# Nanobody design against L-rhamnose mutarotase

Target, bacterial L-rhamnose mutarotase: MEIRNQESRISNSQEQSMFSRGLCMKLRPGCYAEYKRYHDELWPELAKSMSDNDVSMAIFRHGDRLFLHTAAPSEEHWARSRNVDVLDKWHEVMKALLETDENGEIIFDDLETAFEFGIFKD

Starting nanobody (numbered sequentially along the chain): QVQLQESGGGLVQAGDSLRLSCAASGRNISFGAMGWFRQAPGKEREFVAASDGGTEYADSVKGRFTISRNNAKNTVYLQMNSLKPEDTAVYYCVALPPLYGRLKSPSDKGKYWGQGTQVTVSS

Co-folded model of the target and the binder:
Amino acid sequence: MEIRNQESRISNSQEQSMFSRGLCMKLRPGCYAEYKRYHDELWPELAKSMSDNDVSMAIFRHGDRLFLHTAAPSEEHWARSRNVDVLDKWHEVMKALLETDENGEIIFDDLETAFEFGIFKD
Amino acid sequence: QVQLQESGGGLVQAGDSLRLSCAASGRNISFGAMGWFRQAPGKEREFVAASDGGTEYADSVKGRFTISRNNAKNTVYLQMNSLKPEDTAVYYCVALPPLYGRLKSPSDKGKYWGQGTQVTVSS
């Protein structure tokens, strides 16, 4: 009787499940200092949600633009990190600091990935 | 402007299957959660299913409905099997902006909504 155990025979196949995305946001005039203060003193429940799900995040500023890179072991890890009730309150605070669309929601422009290497490689 | 367009609704008999589709277009919808709510006549809107890094289902549909997603097309699907008369409702596609929270939340804050598609299941 044969045993179906052939995943090991596909040695050249690479399965990378790292979730990695880039976003761009726009600061409202004069809001960077307050934006930075909120992130320097990140609410503990948000920090815990990201650390519990192995999320890494960096946000960079150029002018009135903020560029966010986020990564997690999988899309599911990322999604679980967003599944906390306090995020509603956080986004209400952030709406005062960041440009919003006509529905009043914060605009996150998706950034096209140009290159990935190392742990981000798909 | 975000637009969500549902399709695939209709009239079927109990025990039949239907597949709903929702195509999203516009800014501010990439990799955010997508999913489905429904509203039966005279009832409140209720959560059905979410594709949010995994899958989540209302208890009343577990095992019968399957959500799936094509991220390249920004399209979410709901395969509805073993339909019952109590599944009769308008089914709404919903989506969240990136970084926003949980789709299942009963709050309407932060959600983009489609116009809905009618599903009617006769005995």

All structures and binding changes here come from computational predictions, not from measurements.

1. L99W in the nanobody's CDR3 is predicted to destabilize the complex severely. L99 packs against target L23, W78 and F108, and its backbone hydrogen-bonds to target R82. With tryptophan there is no reliable pose to inspect, but its rigid double ring may be too large for a hydrophobic site that accommodates leucine. The starting nanobody remains the working design.

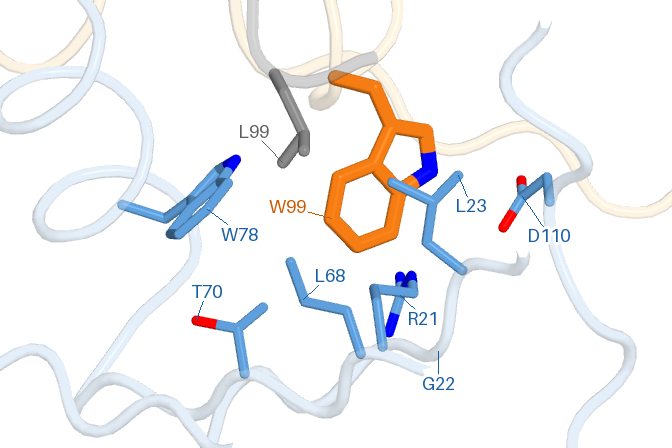
L99W near target L23, L68 and W78, with the old side chain in gray, the new one in orange and target residues in blue. Here and below, any dashes link polar atoms that lie close in one sampled model; the text follows the consensus of the predictions, so the two can differ.

2. With Y100H, also in CDR3, computed binding goes down. The tyrosine rests against target H91, E105 and F108 and hydrogen-bonds to E105 and the backbone of I106. Histidine keeps only the packing on H91. Although it is aromatic and polar, it is probably too short to reach the other partners, and the working design keeps Y100.

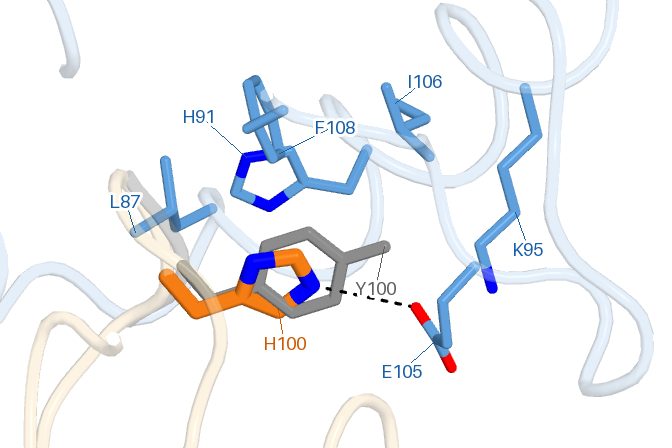
Y100H with target H91, E105, I106 and F108.

3. The Y100F candidate comes out far behind in the prediction and is dropped. No dependable pose emerges. Phenylalanine differs from tyrosine only in lacking the hydroxyl, the group able to hydrogen-bond to target E105 and I106. Together with the histidine result, this suggests that the site needs both a full-length ring and a polar tip.

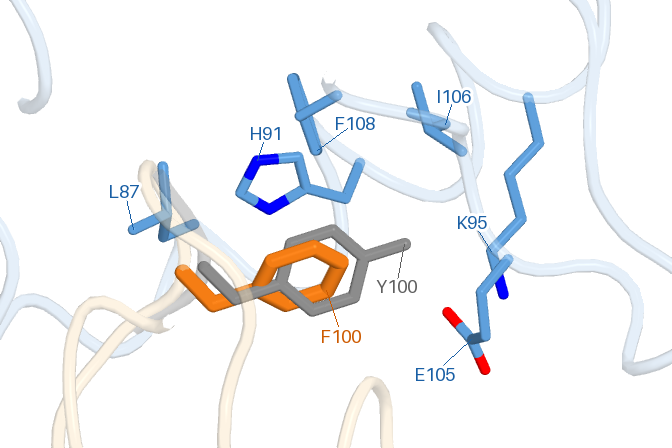
Y100F with target H91, E105, I106 and F108.

4. Computed binding goes down for D52E/R102F, which pairs a CDR2 replacement with one in CDR3. D52 only grazes target A79, and the longer glutamate grazes target E75 as well, bringing acid near acid. F102 still packs on target N83 but cannot make the arginine's hydrogen bond to it. Either change could account for the decline, and neither is kept.

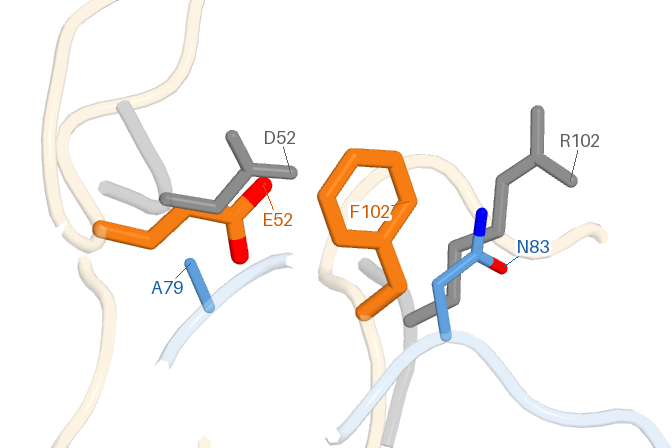
D52E/R102F with target A79 and N83.

5. R27F/D52L, in CDR1 and CDR2, is predicted to destabilize the complex greatly. In the working design, R27 packs on target I107 and forms a salt bridge with target D109, while D52 has only its faint contact with target A79. Phenylalanine cannot supply that salt bridge, which is one possible cause. The candidate has no trustworthy pose, however, and the effect of L52 cannot be separated out. Both replacements are discarded.

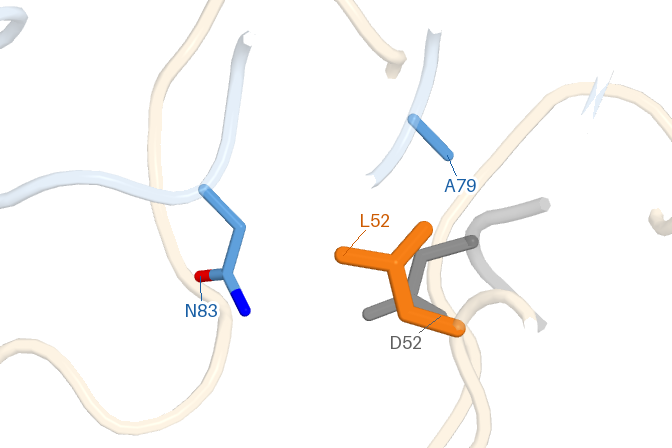
D52L with target A79 and N83.

6. G32N in CDR1 leaves computed binding about level. Neither glycine nor asparagine holds a steady contact with the target, but the pose shifts. Binder R27 gains a salt bridge with target D110 and a hydrogen bond to the backbone of target F108. The backbone of binder N28 also bonds to D110, while binder S30 loses its hold on that residue. The gains and losses appear to cancel, and G32 stays.

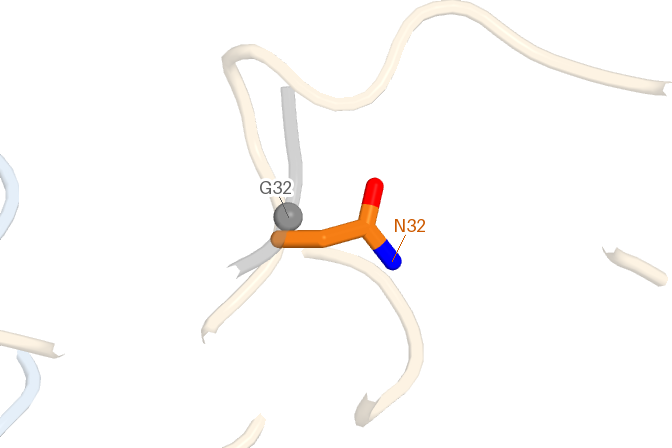
G32N, with no target residue near enough to be drawn.

7. I29A/S30R in CDR1 comes out ahead in the prediction. I29 has no steady target contact, whereas the smaller alanine packs against target F108, D109 and D110, perhaps because it lets the loop sit closer. S30 hydrogen-bonds to target R21 and D110 and packs on D110. R30 bonds to both through its backbone and lies against R21, despite their shared positive charge. Closer packing may outweigh that repulsion, though the credit belongs to the pair. This candidate becomes the working design.

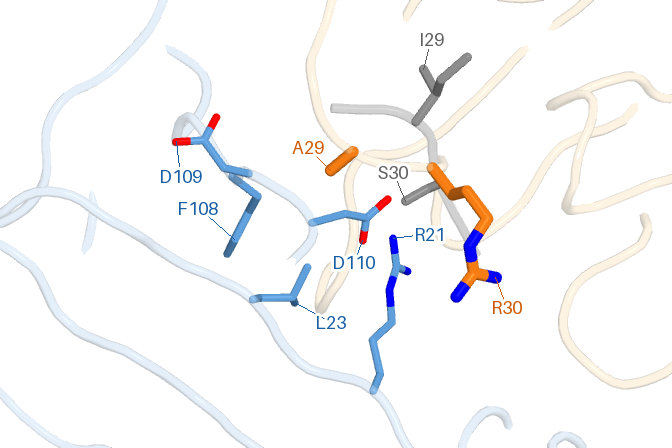
I29A/S30R with target R21, F108, D109 and D110.

8. With G53I in CDR2, computed binding goes down sharply. G53 makes a backbone-to-backbone hydrogen bond with target E76. Isoleucine gives this up and packs on target A79, R80 and N83, while binder R27 regains its contacts with target I107 and D109. The added contacts do not explain the loss. Glycine may permit a close approach or a loop shape that a branched side chain prevents, and it stays in the working design.

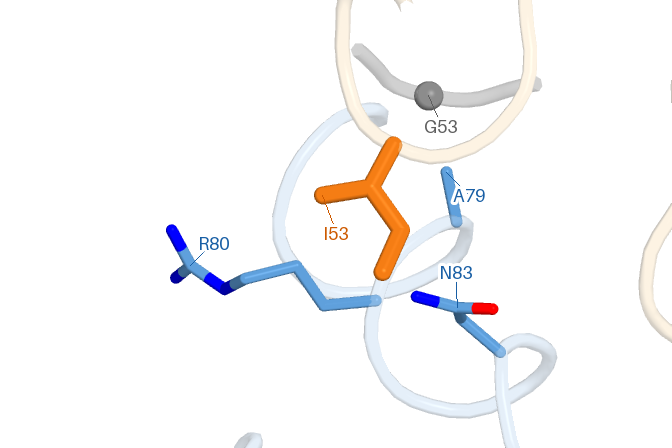
G53I with target A79, R80 and N83, the old binder laid onto the new pose.

9. Y100H/Y112S, both in CDR3, falls far behind the working design in the prediction and is not adopted. Y100 normally bonds to target E105 and I106, and Y112 hydrogen-bonds to target D101 while packing on target N103 and E105. The candidate cannot be placed on the target with confidence. Shortening both tyrosines plausibly removes much of the grip on this loop, but Y100H is already unfavorable alone, so the share due to serine is unclear.

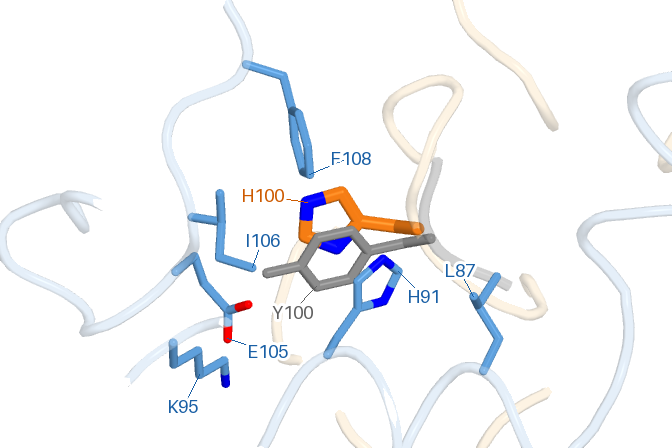
Y100H with target H91, E105, I106 and F108.

10. G53D is predicted to destabilize the complex strongly, and the working design is unchanged. No reliable pose is found. Aspartate would put a negative charge near target E75 and E76, where the glycine backbone makes its hydrogen bond. Repulsion may contribute, but uncharged isoleucine also fares badly here, so the loss of glycine's small size or flexibility is the simpler inference.

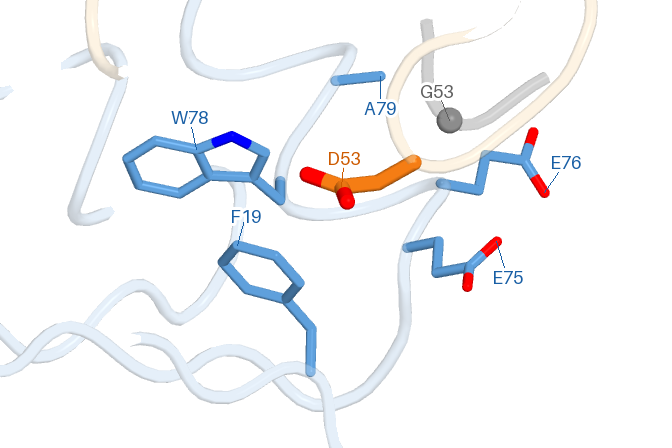
G53D with target E75, E76, W78 and A79.

11. Computed binding goes down steeply with G54R, the next position in CDR2. The glycine hardly reaches target E76, whereas arginine packs on it and forms a salt bridge. CDR1 rearranges as well: binder R27 gains contacts with target I107 and D109, and binder N28 with the target I106 backbone. Meanwhile A29 loses its packing on target F108 and D109, and R30 its packing on target R21. The new charge pair may come at the expense of the CDR1 fit, and it is not kept.

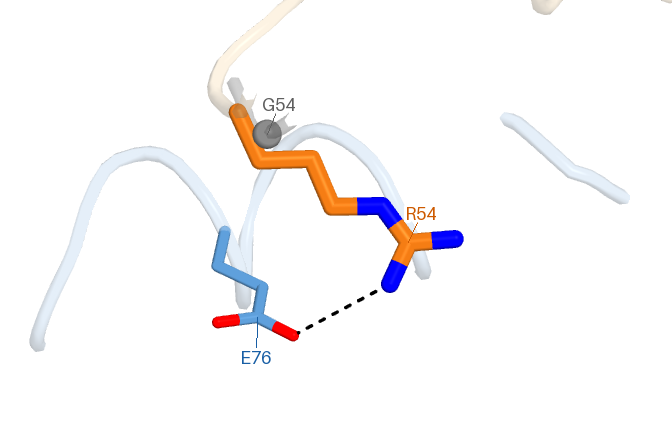
G54R with target E76.

12. The CDR3 replacement Y112L puts the candidate far behind in the prediction. Leucine is hydrophobic, but it has neither a hydroxyl to bond with target D101 nor a flat ring to lay against target N103 and E105. No pose is dependable enough to show which matters more. Because this replacement is made alone, it does indicate that Y112 is important, and the tyrosine is retained.

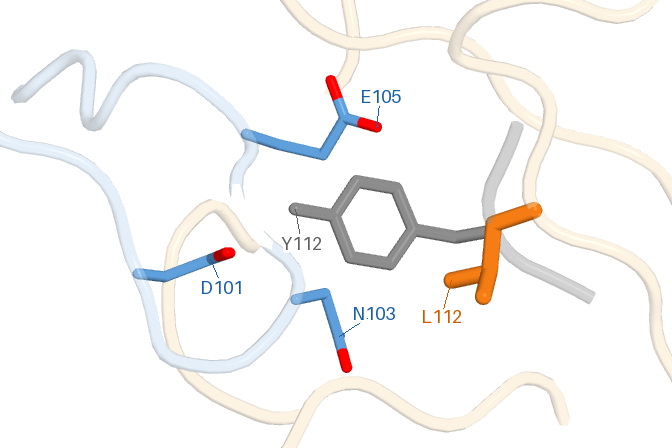
Y112L with target D101, N103 and E105.

13. For A29V/R30S in CDR1, computed binding goes down. Valine loses the alanine's packing on target F108, D109 and D110 and, like the original isoleucine, has no steady contact. The restored serine hydrogen-bonds to target R21 and D110 and packs on D110, but lacks the arginine's packing on R21. This fits a preference for a small side chain at 29, although the two positions again change together. The working design keeps A29 and R30.

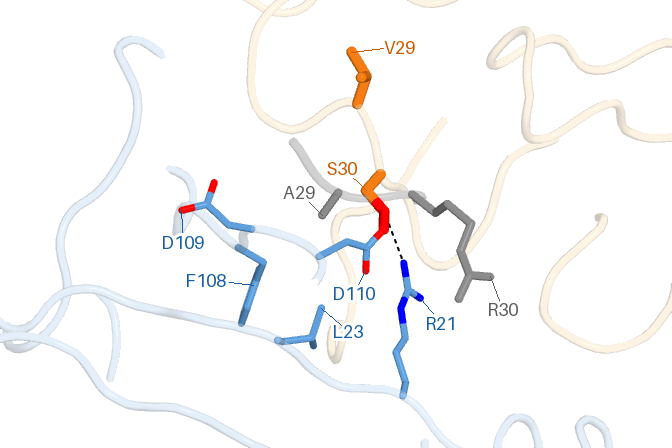
A29V/R30S with target R21, F108, D109 and D110.

14. G53L/Y112E, spanning CDR2 and CDR3, is predicted to destabilize the complex heavily and is set aside. It yields no credible pose. Leucine adds bulk where the glycine backbone meets target E76, and glutamate puts a negative charge where the tyrosine meets the acidic target residues D101 and E105. Both positions have already responded poorly to single replacements, so either could be responsible.

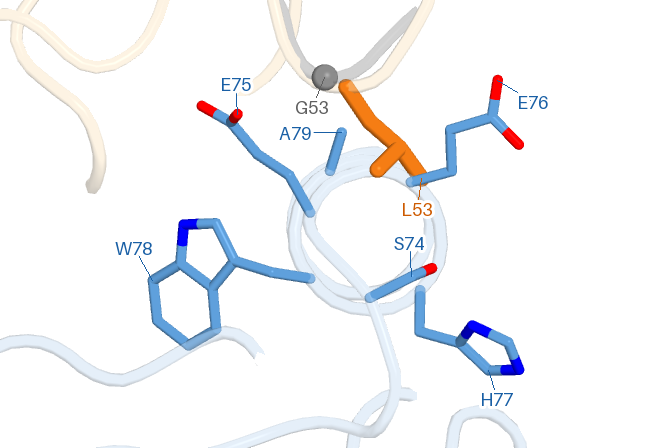
G53L near target E75, E76 and A79, the variant laid onto the earlier design's pose.

15. E56Y in CDR2 is predicted to stabilize the complex and joins the working design. E56 has no steady target contact, and the tyrosine only brushes target E76. Elsewhere, binder R30 gains a salt bridge with target E75, and binder R102 packs on target R82 and hydrogen-bonds to the target A79 backbone. Removing a negative charge near the target's glutamates may allow this adjustment. Binder G53 loses its hydrogen bond to E76, which suggests that the bond alone is not why glycine is favored there.

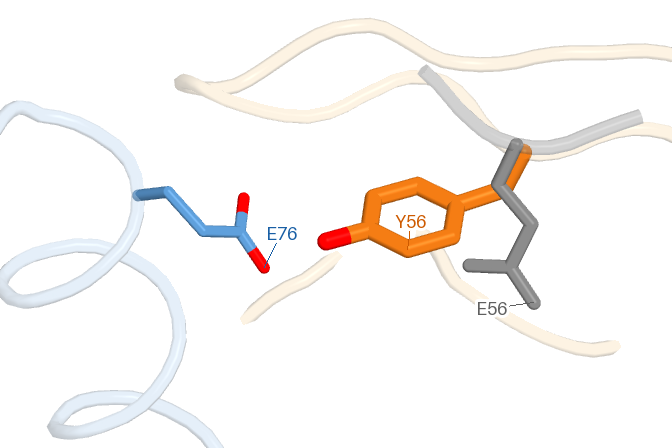
E56Y with target E76.

16. With G54I in CDR2, computed binding goes up, and the replacement is carried forward. In the working design, G54 has a backbone hydrogen bond to target E76. Isoleucine instead packs against E76 and A79 on the target helix. In CDR3, P97 gains packing on target E105 and the G110 backbone hydrogen-bonds to it, while R102 loses its contacts with target A79 and R82. A compact nonpolar side chain seems to suit this surface better than the long, charged arginine, although arginine was tried without Y56.

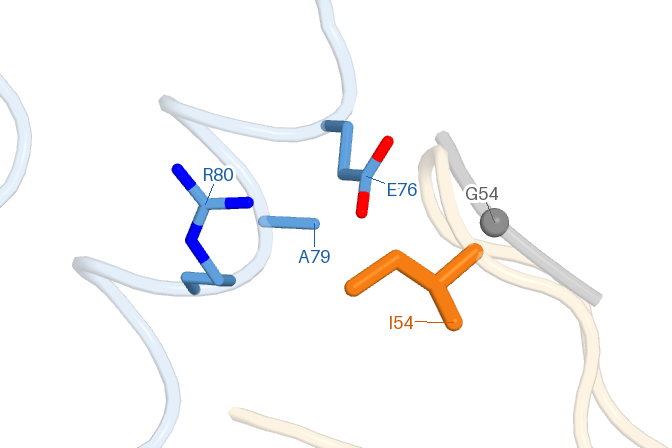
G54I with target E76, A79 and R80.

The best design overall carries I29A/S30R/G54I/E56Y. It comes out far ahead of the starting nanobody in the prediction, and its interface is modelled with confidence.

Final nanobody: QVQLQESGGGLVQAGDSLRLSCAASGRNARFGAMGWFRQAPGKEREFVAASDGITYYADSVKGRFTISRNNAKNTVYLQMNSLKPEDTAVYYCVALPPLYGRLKSPSDKGKYWGQGTQVTVSS

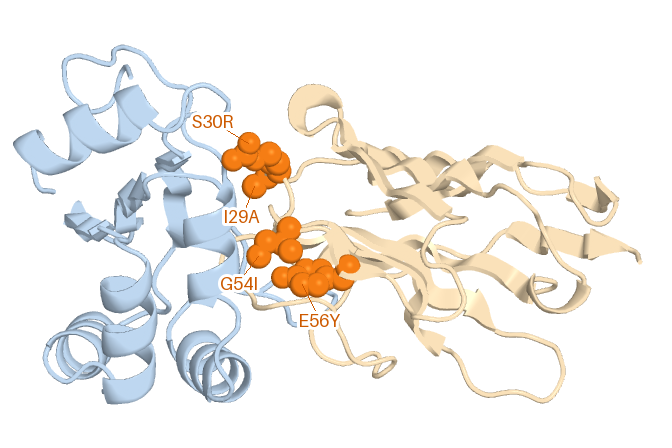
The whole final complex, with the target in pale blue, the binder in pale orange and the side chains that differ from the start as orange spheres.

The predictions favor keeping the CDR3 residues that carry the interface. Binder P97, P98 and L99 gather around target F108, with L99 also reaching target L23 and W78, and position 99 favors leucine over the bulkier tryptophan. Tyrosine is favored at binder 100 and 112, where its ring packs and its hydroxyl can hydrogen-bond along the target loop from D101 to I106. Binder Q1 on target E102, R102 on target N83 and a salt bridge from K109 to target E92 add to the final interface, though none is tested alone.

In CDR1, the favored pair is a small A29 against target F108 and D109 with R30 alongside target R21. In CDR2, the predictions favor glycine at 53, nonpolar isoleucine at 54 against target E76 and A79, and tyrosine over glutamate at 56. They argue against adding a side chain at 53 or trading either CDR3 tyrosine for a shorter residue or one without a hydroxyl. They also argue against relying on a new salt bridge, such as that from arginine at 54, when existing packing is lost along with it.